User: What surface does this 65-residue minibinder cover on its target, a DUF503 domain-containing protein?

Target: MFVGTITFDLLLGDVRSLKQKRGVVRPVVAEIRRHFDVAVAEVGHTDLYRRAEIGVAVIAADSGRCAEVLDVVERHVAERPEIELLSTRRRFHSDEDDPQPSGVITPDRTGAGERERGDTHG

Starting binder: HLRPFDILFFRRHLGGIEDEEEYYALLALIAEAVRQDAERRSGEEGEYYYRAYYSARSVLEAAAQ

Structure prediction before any mutation:
Amino acid sequence: MFVGTITFDLLLGDVRSLKQKRGVVRPVVAEIRRHFDVAVAEVGHTDLYRRAEIGVAVIAADSGRCAEVLDVVERHVAERPEIELLSTRRRFHSDEDDPQPSGVITPDRTGAGERERGDTHG
Amino acid sequence: HLRPFDILFFRRHLGGIEDEEEYYALLALIAEAVRQDAERRSGEEGEYYYRAYYSARSVLEAAAQ
């Protein structure tokens, strides 16, 4: 099992209050949740009215599947006219990486948990 | 043989996040994703994912104190 997350750092240029911010952010969150079958919520910048951080999480059998879903969600967010996407951060983890990279060092030297490469140290 | 996720799994996924509010918001988000995925599964595999969900909920409840 892989967990993939992305956080979107958003600028909300025409927002003047936290109430107004919720009117912009809540519909974005709802559309992502409905359209992509992922977990989504605001995860940061909660005390700022011109910034928002939206997080998305997905579970899949491999990191490549996680990355495919996150790519589609990112495109959706980047295309929305009411928000400006400043940056993203992605994280991928497997239940096999606990508590450290499972201590397996293979001749392949492929980095475990890199962005989309499905390096399985089973 | 399945291993349930534990607190260390969630801590490692969220490593480097310094903002406590963001950390717990992301933990809640991951827990919800795990719960949604567990509903699509059956048998022993479903049990494994529900255990991961309950582990995350335990951390969130402790943080809410």

Model: It covers a face of β-strands with a hydrophobic middle, including Val3, Val43, Ala57 and Ile59, and polar residues such as Arg91, His93 and Asp95 nearby. Structures and binding effects here are computed, not measured, and reflect how a predictive model judges each interface.

User: What does the substitution L26K do?

Model: It underperforms the start by a wide margin in silico. Leu26, on the binder's second helix, rests against target Thr7 and Val43. With lysine, no reliable binding arrangement is predicted, probably because burying a charge there is costly.

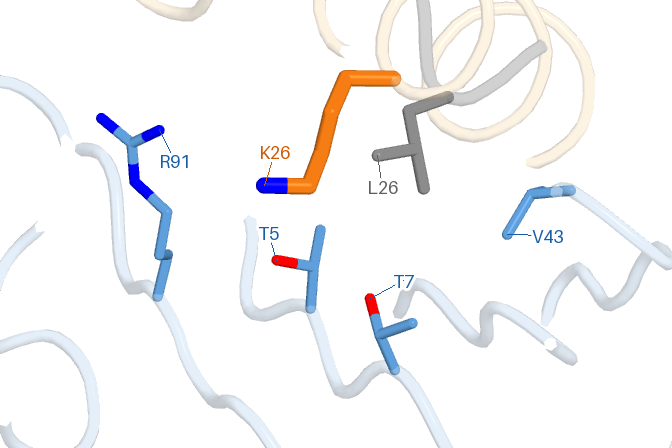
L26K beside target Thr5, Thr7, Val43 and Arg91, with the old side chain gray, the new one orange and target residues blue. The close-ups each come from a single predicted structure, whose polar contacts are dashed; only those that persist from model to model count as bonds in the text.

User: And I17Q with Y48R?

Model: The pair underperforms, so the start remains the running best. Binder loop residue Ile17 lies against target Arg91, while Tyr48 on the third helix hydrogen-bonds to target Asp95. The variant cannot be placed with confidence, and neither substitution can be singled out.

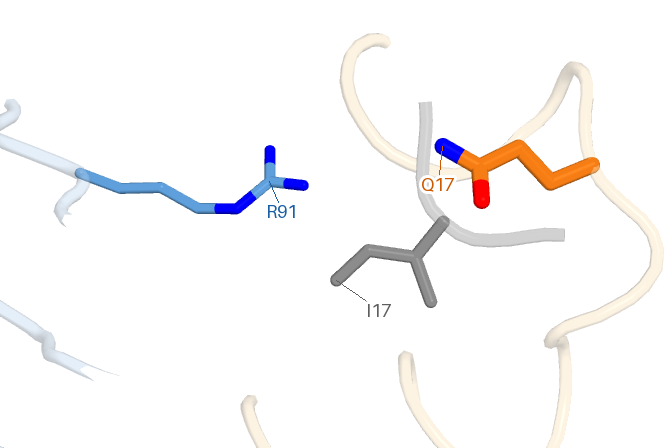
I17Q near target Arg91, with the variant laid onto the earlier pose.

User: How about H1S with D37Q?

Model: This step outperforms the start and becomes the running best. Binder position 1 makes no lasting contact either way. On the second helix, Gln37 keeps the aspartate's contact with target Ile59 and adds a hydrogen bond to its backbone. A neutral amide plausibly suits that hydrophobic neighbor better, though the substitutions are not tested separately.

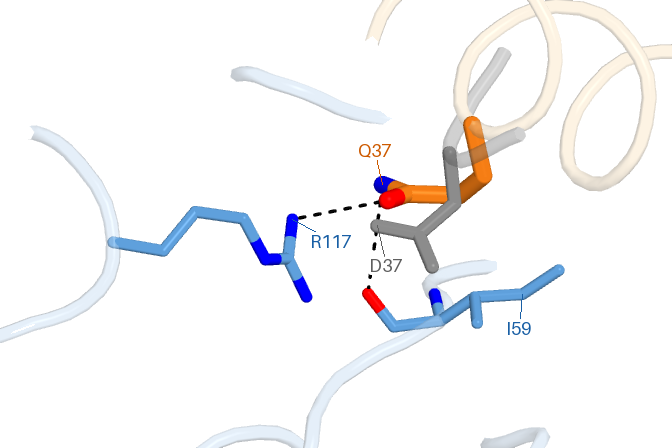
D37Q with target Ile59 and Arg117.

User: What happens with A25F?

Model: It underperforms the running best. Both side chains touch target Val43, but with phenylalanine the binder shifts and its Gln37 loses the bond to Ile59. Despite new contacts elsewhere, the ring seems too bulky for this spot on the second helix.

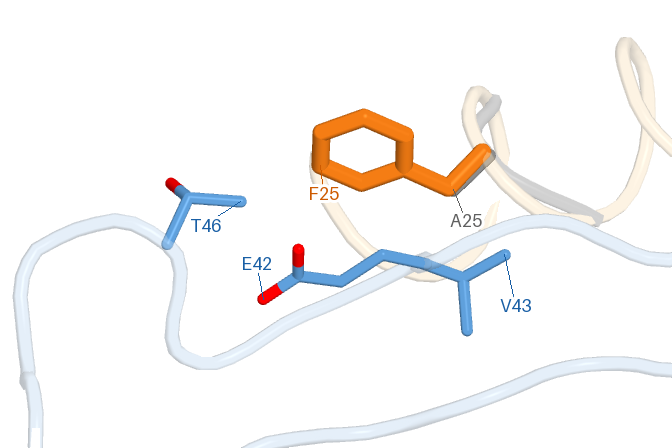
A25F near target Glu42, Val43 and Thr46, with the old binder laid onto the new pose.

User: And L8E with F9L?

Model: Together they strongly outperform in silico, and both carry forward. On the binder's first helix, position 8 stays off the target. Phe9 reaches only target His93 in the preceding design, whereas Leu9 also meets Ser94 and Asp95. Binder Arg3, Phe5 and His13 gain contacts too, suggesting a snugger fit, although Glu8 may contribute.

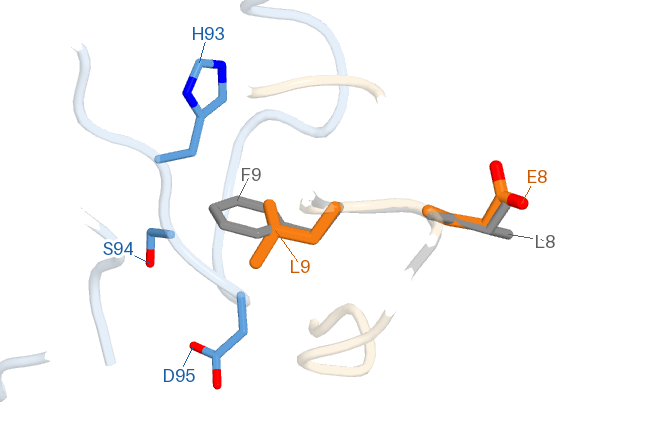
F9L and L8E with target His93, Ser94 and Asp95, the old binder laid onto the new pose.

User: What about F5Y with I17E?

Model: This variant underperforms heavily. Binder loop residue Phe5 nestles against target Met1, Phe2, Val3, Ile59 and Asp95, while tyrosine holds none of them, perhaps because its hydroxyl suits the mostly oily patch poorly. Glu17 only grazes target Arg91, and the binder shifts, its Glu18 pairing with that arginine.

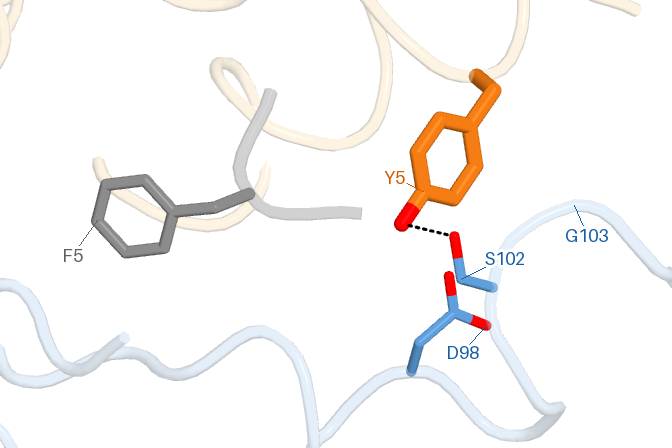
F5Y near target Asp98, Ser102 and Gly103, with the old binder laid onto the new pose.

User: How do F10L and E22K fare?

Model: They underperform by a large margin. Binder Glu22 sits near the like-charged target Glu53, and lysine turns this into a salt bridge. Yet the binder shifts, and its Phe5 and Leu9 lose target Asp95. Position 10 has no stable contact before or after, so the cause is unclear.

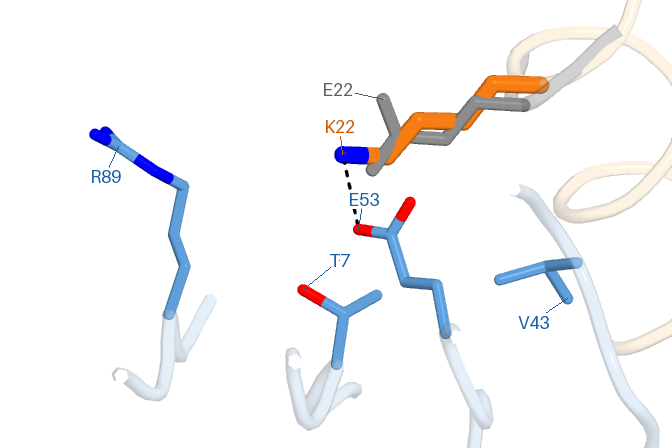
E22K with target Thr7, Val43, Glu53 and Arg89.

User: And H13Y with A25I?

Model: In silico, the pair greatly underperforms. His13, on the binder's first helix, fits among target Val3, Gly4, Thr5, Arg91, Phe92 and His93, hydrogen-bonding to Thr5, His93 and, through backbone, Arg91. Tyrosine keeps only packing against His93, while Ile25 still meets target Val43. Either larger side chain could cause the accompanying shift in pose.

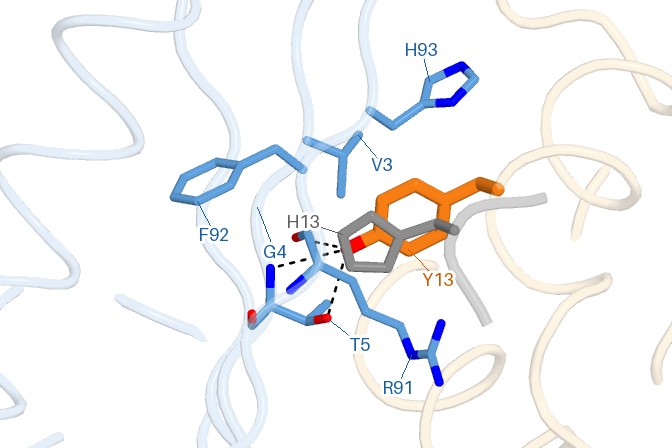
H13Y among target Val3, Gly4, Thr5, Arg91, Phe92 and His93.

User: What does L9T do?

Model: It underperforms. Threonine gives up the leucine's contacts with target His93, Ser94 and Asp95, probably because it is too short and polar to cover them.

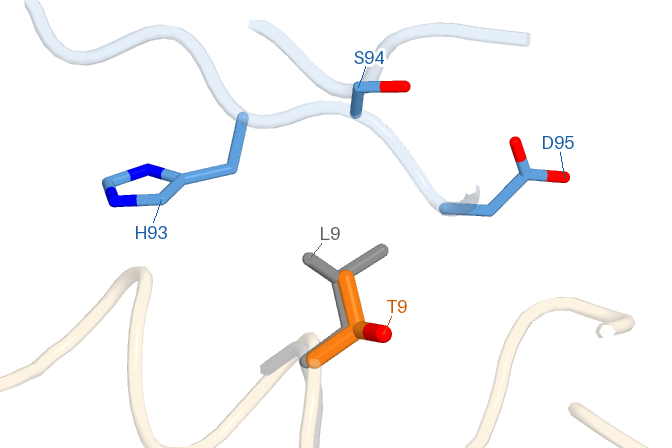
L9T beside target His93, Ser94 and Asp95.

User: And P4L?

Model: It performs about level with the running best and is not kept. Either residue in this binder loop merely brushes target Asp95.

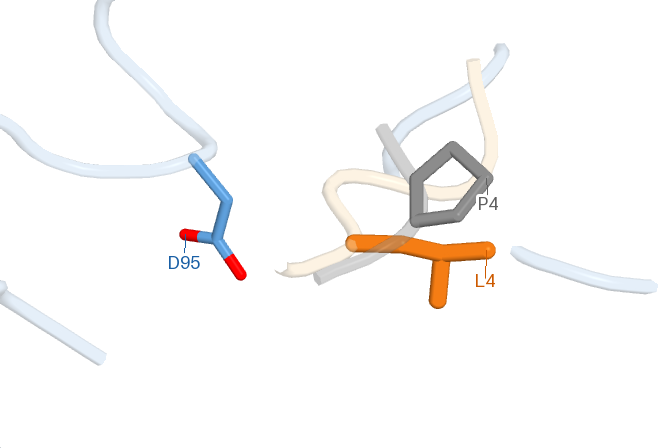
P4L near target Asp95.

User: What about Q36R?

Model: It outperforms in silico and joins the running best. Gln36, on the binder's second helix, only skims target Asp37, Val38 and Ala39. The longer, positive arginine forms a salt bridge with that aspartate, which likely outweighs binder Arg3 losing target Asp95.

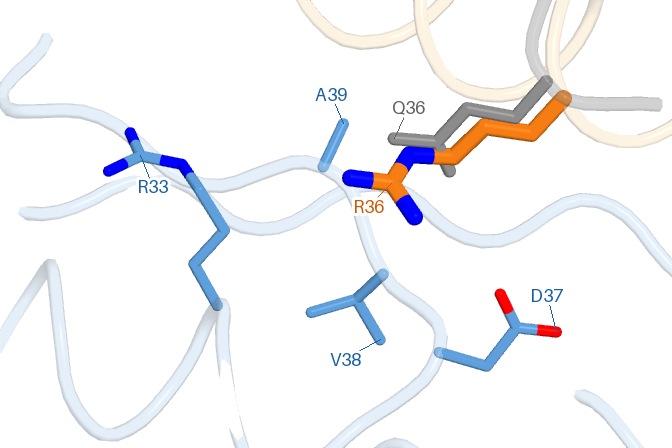
Q36R with target Arg33, Asp37, Val38 and Ala39.

User: How does H13L with L26Y compare?

Model: It underperforms sharply. Binder Leu13 still touches target Val3 and His93 but cannot make histidine's side-chain hydrogen bonds. Tyr26 retains contact with target Thr7 and Val43 and adds a bond to Thr7. Lost polar bonds, added bulk or both may be responsible.

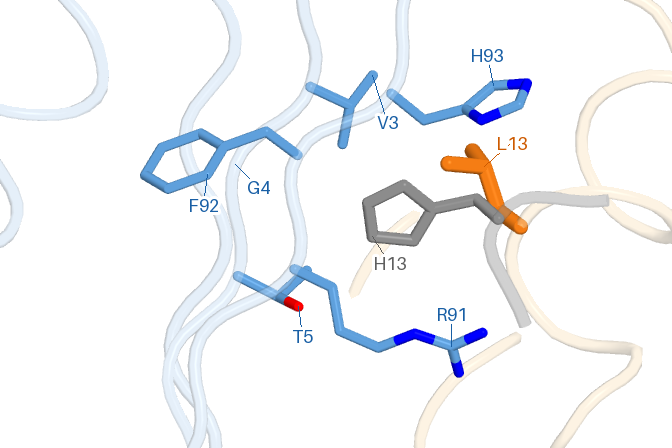
H13L among target Val3, Gly4, Thr5, Arg91, Phe92 and His93.

User: And L9N with Y49K?

Model: This step underperforms by a long way. Binder Leu9 covers target Val3, His93, Ser94 and Asp95, and Tyr49 on the third helix leans on target Met1. Neither replacement holds a contact, suggesting a cost from lost hydrophobic packing.

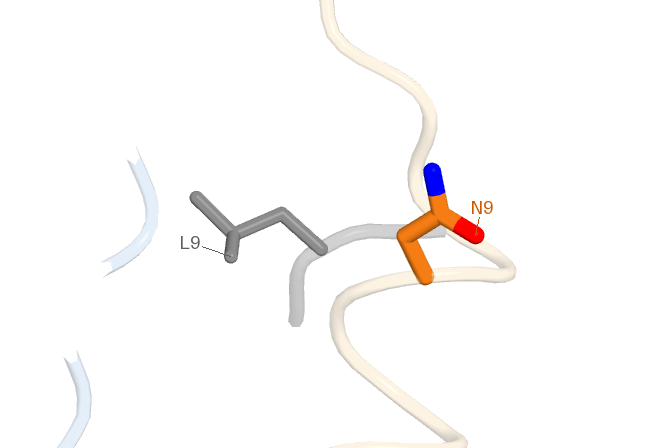
L9N, with the old binder laid onto the new pose and no target residue close enough to draw.

User: What of E22W with L29H?

Model: They markedly underperform, with no dependable pose predicted. Leu29, midway along the binder's second helix, sits on target Ala39, Val40, Ala41 and Gly55, a nonpolar patch that may reject histidine. Tryptophan could also crowd target Glu53, which Glu22 touches.

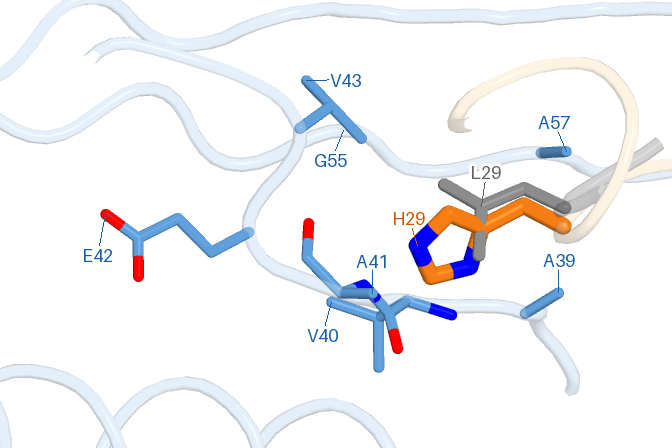
L29H near target Ala39, Val40, Ala41 and Gly55, with the variant laid onto the earlier pose.

User: And H13Y with Q37W?

Model: The combination underperforms severely in silico. Binder Tyr13 bonds to target Thr5 and the Arg91 backbone, but loses the His93 hydrogen bond and contact with Val3 and Gly4. Trp37 spreads over target Met1, Ile59 and Ala60 without glutamine's backbone bond. Either loss could matter.

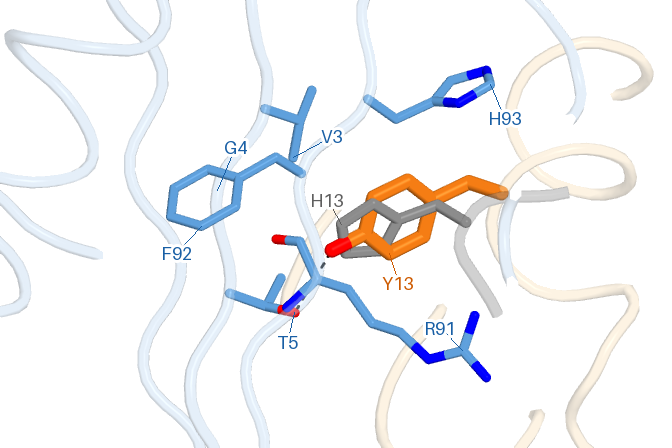
H13Y with target Val3, Gly4, Thr5, Arg91, Phe92 and His93.

User: What does H13D do?

Model: On its own, it greatly underperforms. Of histidine's target partners, aspartate keeps only His93. The binder shifts, and its Leu9 leaves target Ser94 and Asp95. Alongside the tyrosine and leucine variants, this suggests the site needs both histidine's compact ring and its hydrogen bonding.

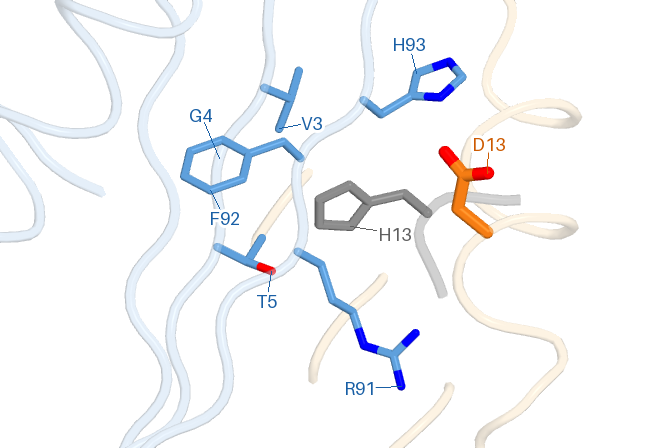
H13D among target Val3, Gly4, Thr5, Arg91, Phe92 and His93.

User: Which design is best overall?

Model: The one carrying H1S, L8E, F9L, Q36R and D37Q. It far outperforms the start in silico, with a confidently predicted interface.

Final binder: SLRPFDIELFRRHLGGIEDEEEYYALLALIAEAVRRQAERRSGEEGEYYYRAYYSARSVLEAAAQ

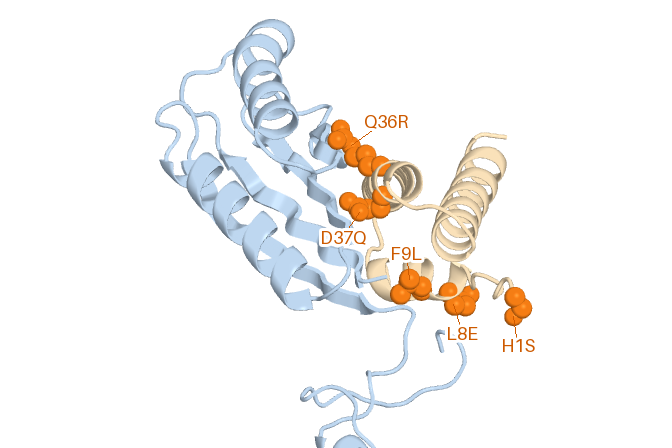
The final complex, with the target pale blue, the binder pale orange and side chains that differ from the start as orange spheres.

User: What does this target want from a binder?

Model: The predictions favor histidine at binder position 13, bonded to target Thr5 and His93, and leucine at 9, against target His93 through Asp95. Along the second helix, they favor a small Ala25 and nonpolar Leu26 and Leu29 over the strands, followed by Arg36 pairing with target Asp37 and Gln37 bonding to the target's Ile59 backbone. Support for Leu29 and Gln37 comes only from paired substitutions, as does that for keeping Phe5, Ile17, Tyr48 and Tyr49.

They disfavor a charge at 26, bulk at 25, short polar residues at 9 and every tested replacement of His13. A new salt bridge appears to improve predicted binding only when the binder stays seated on the rest of the surface.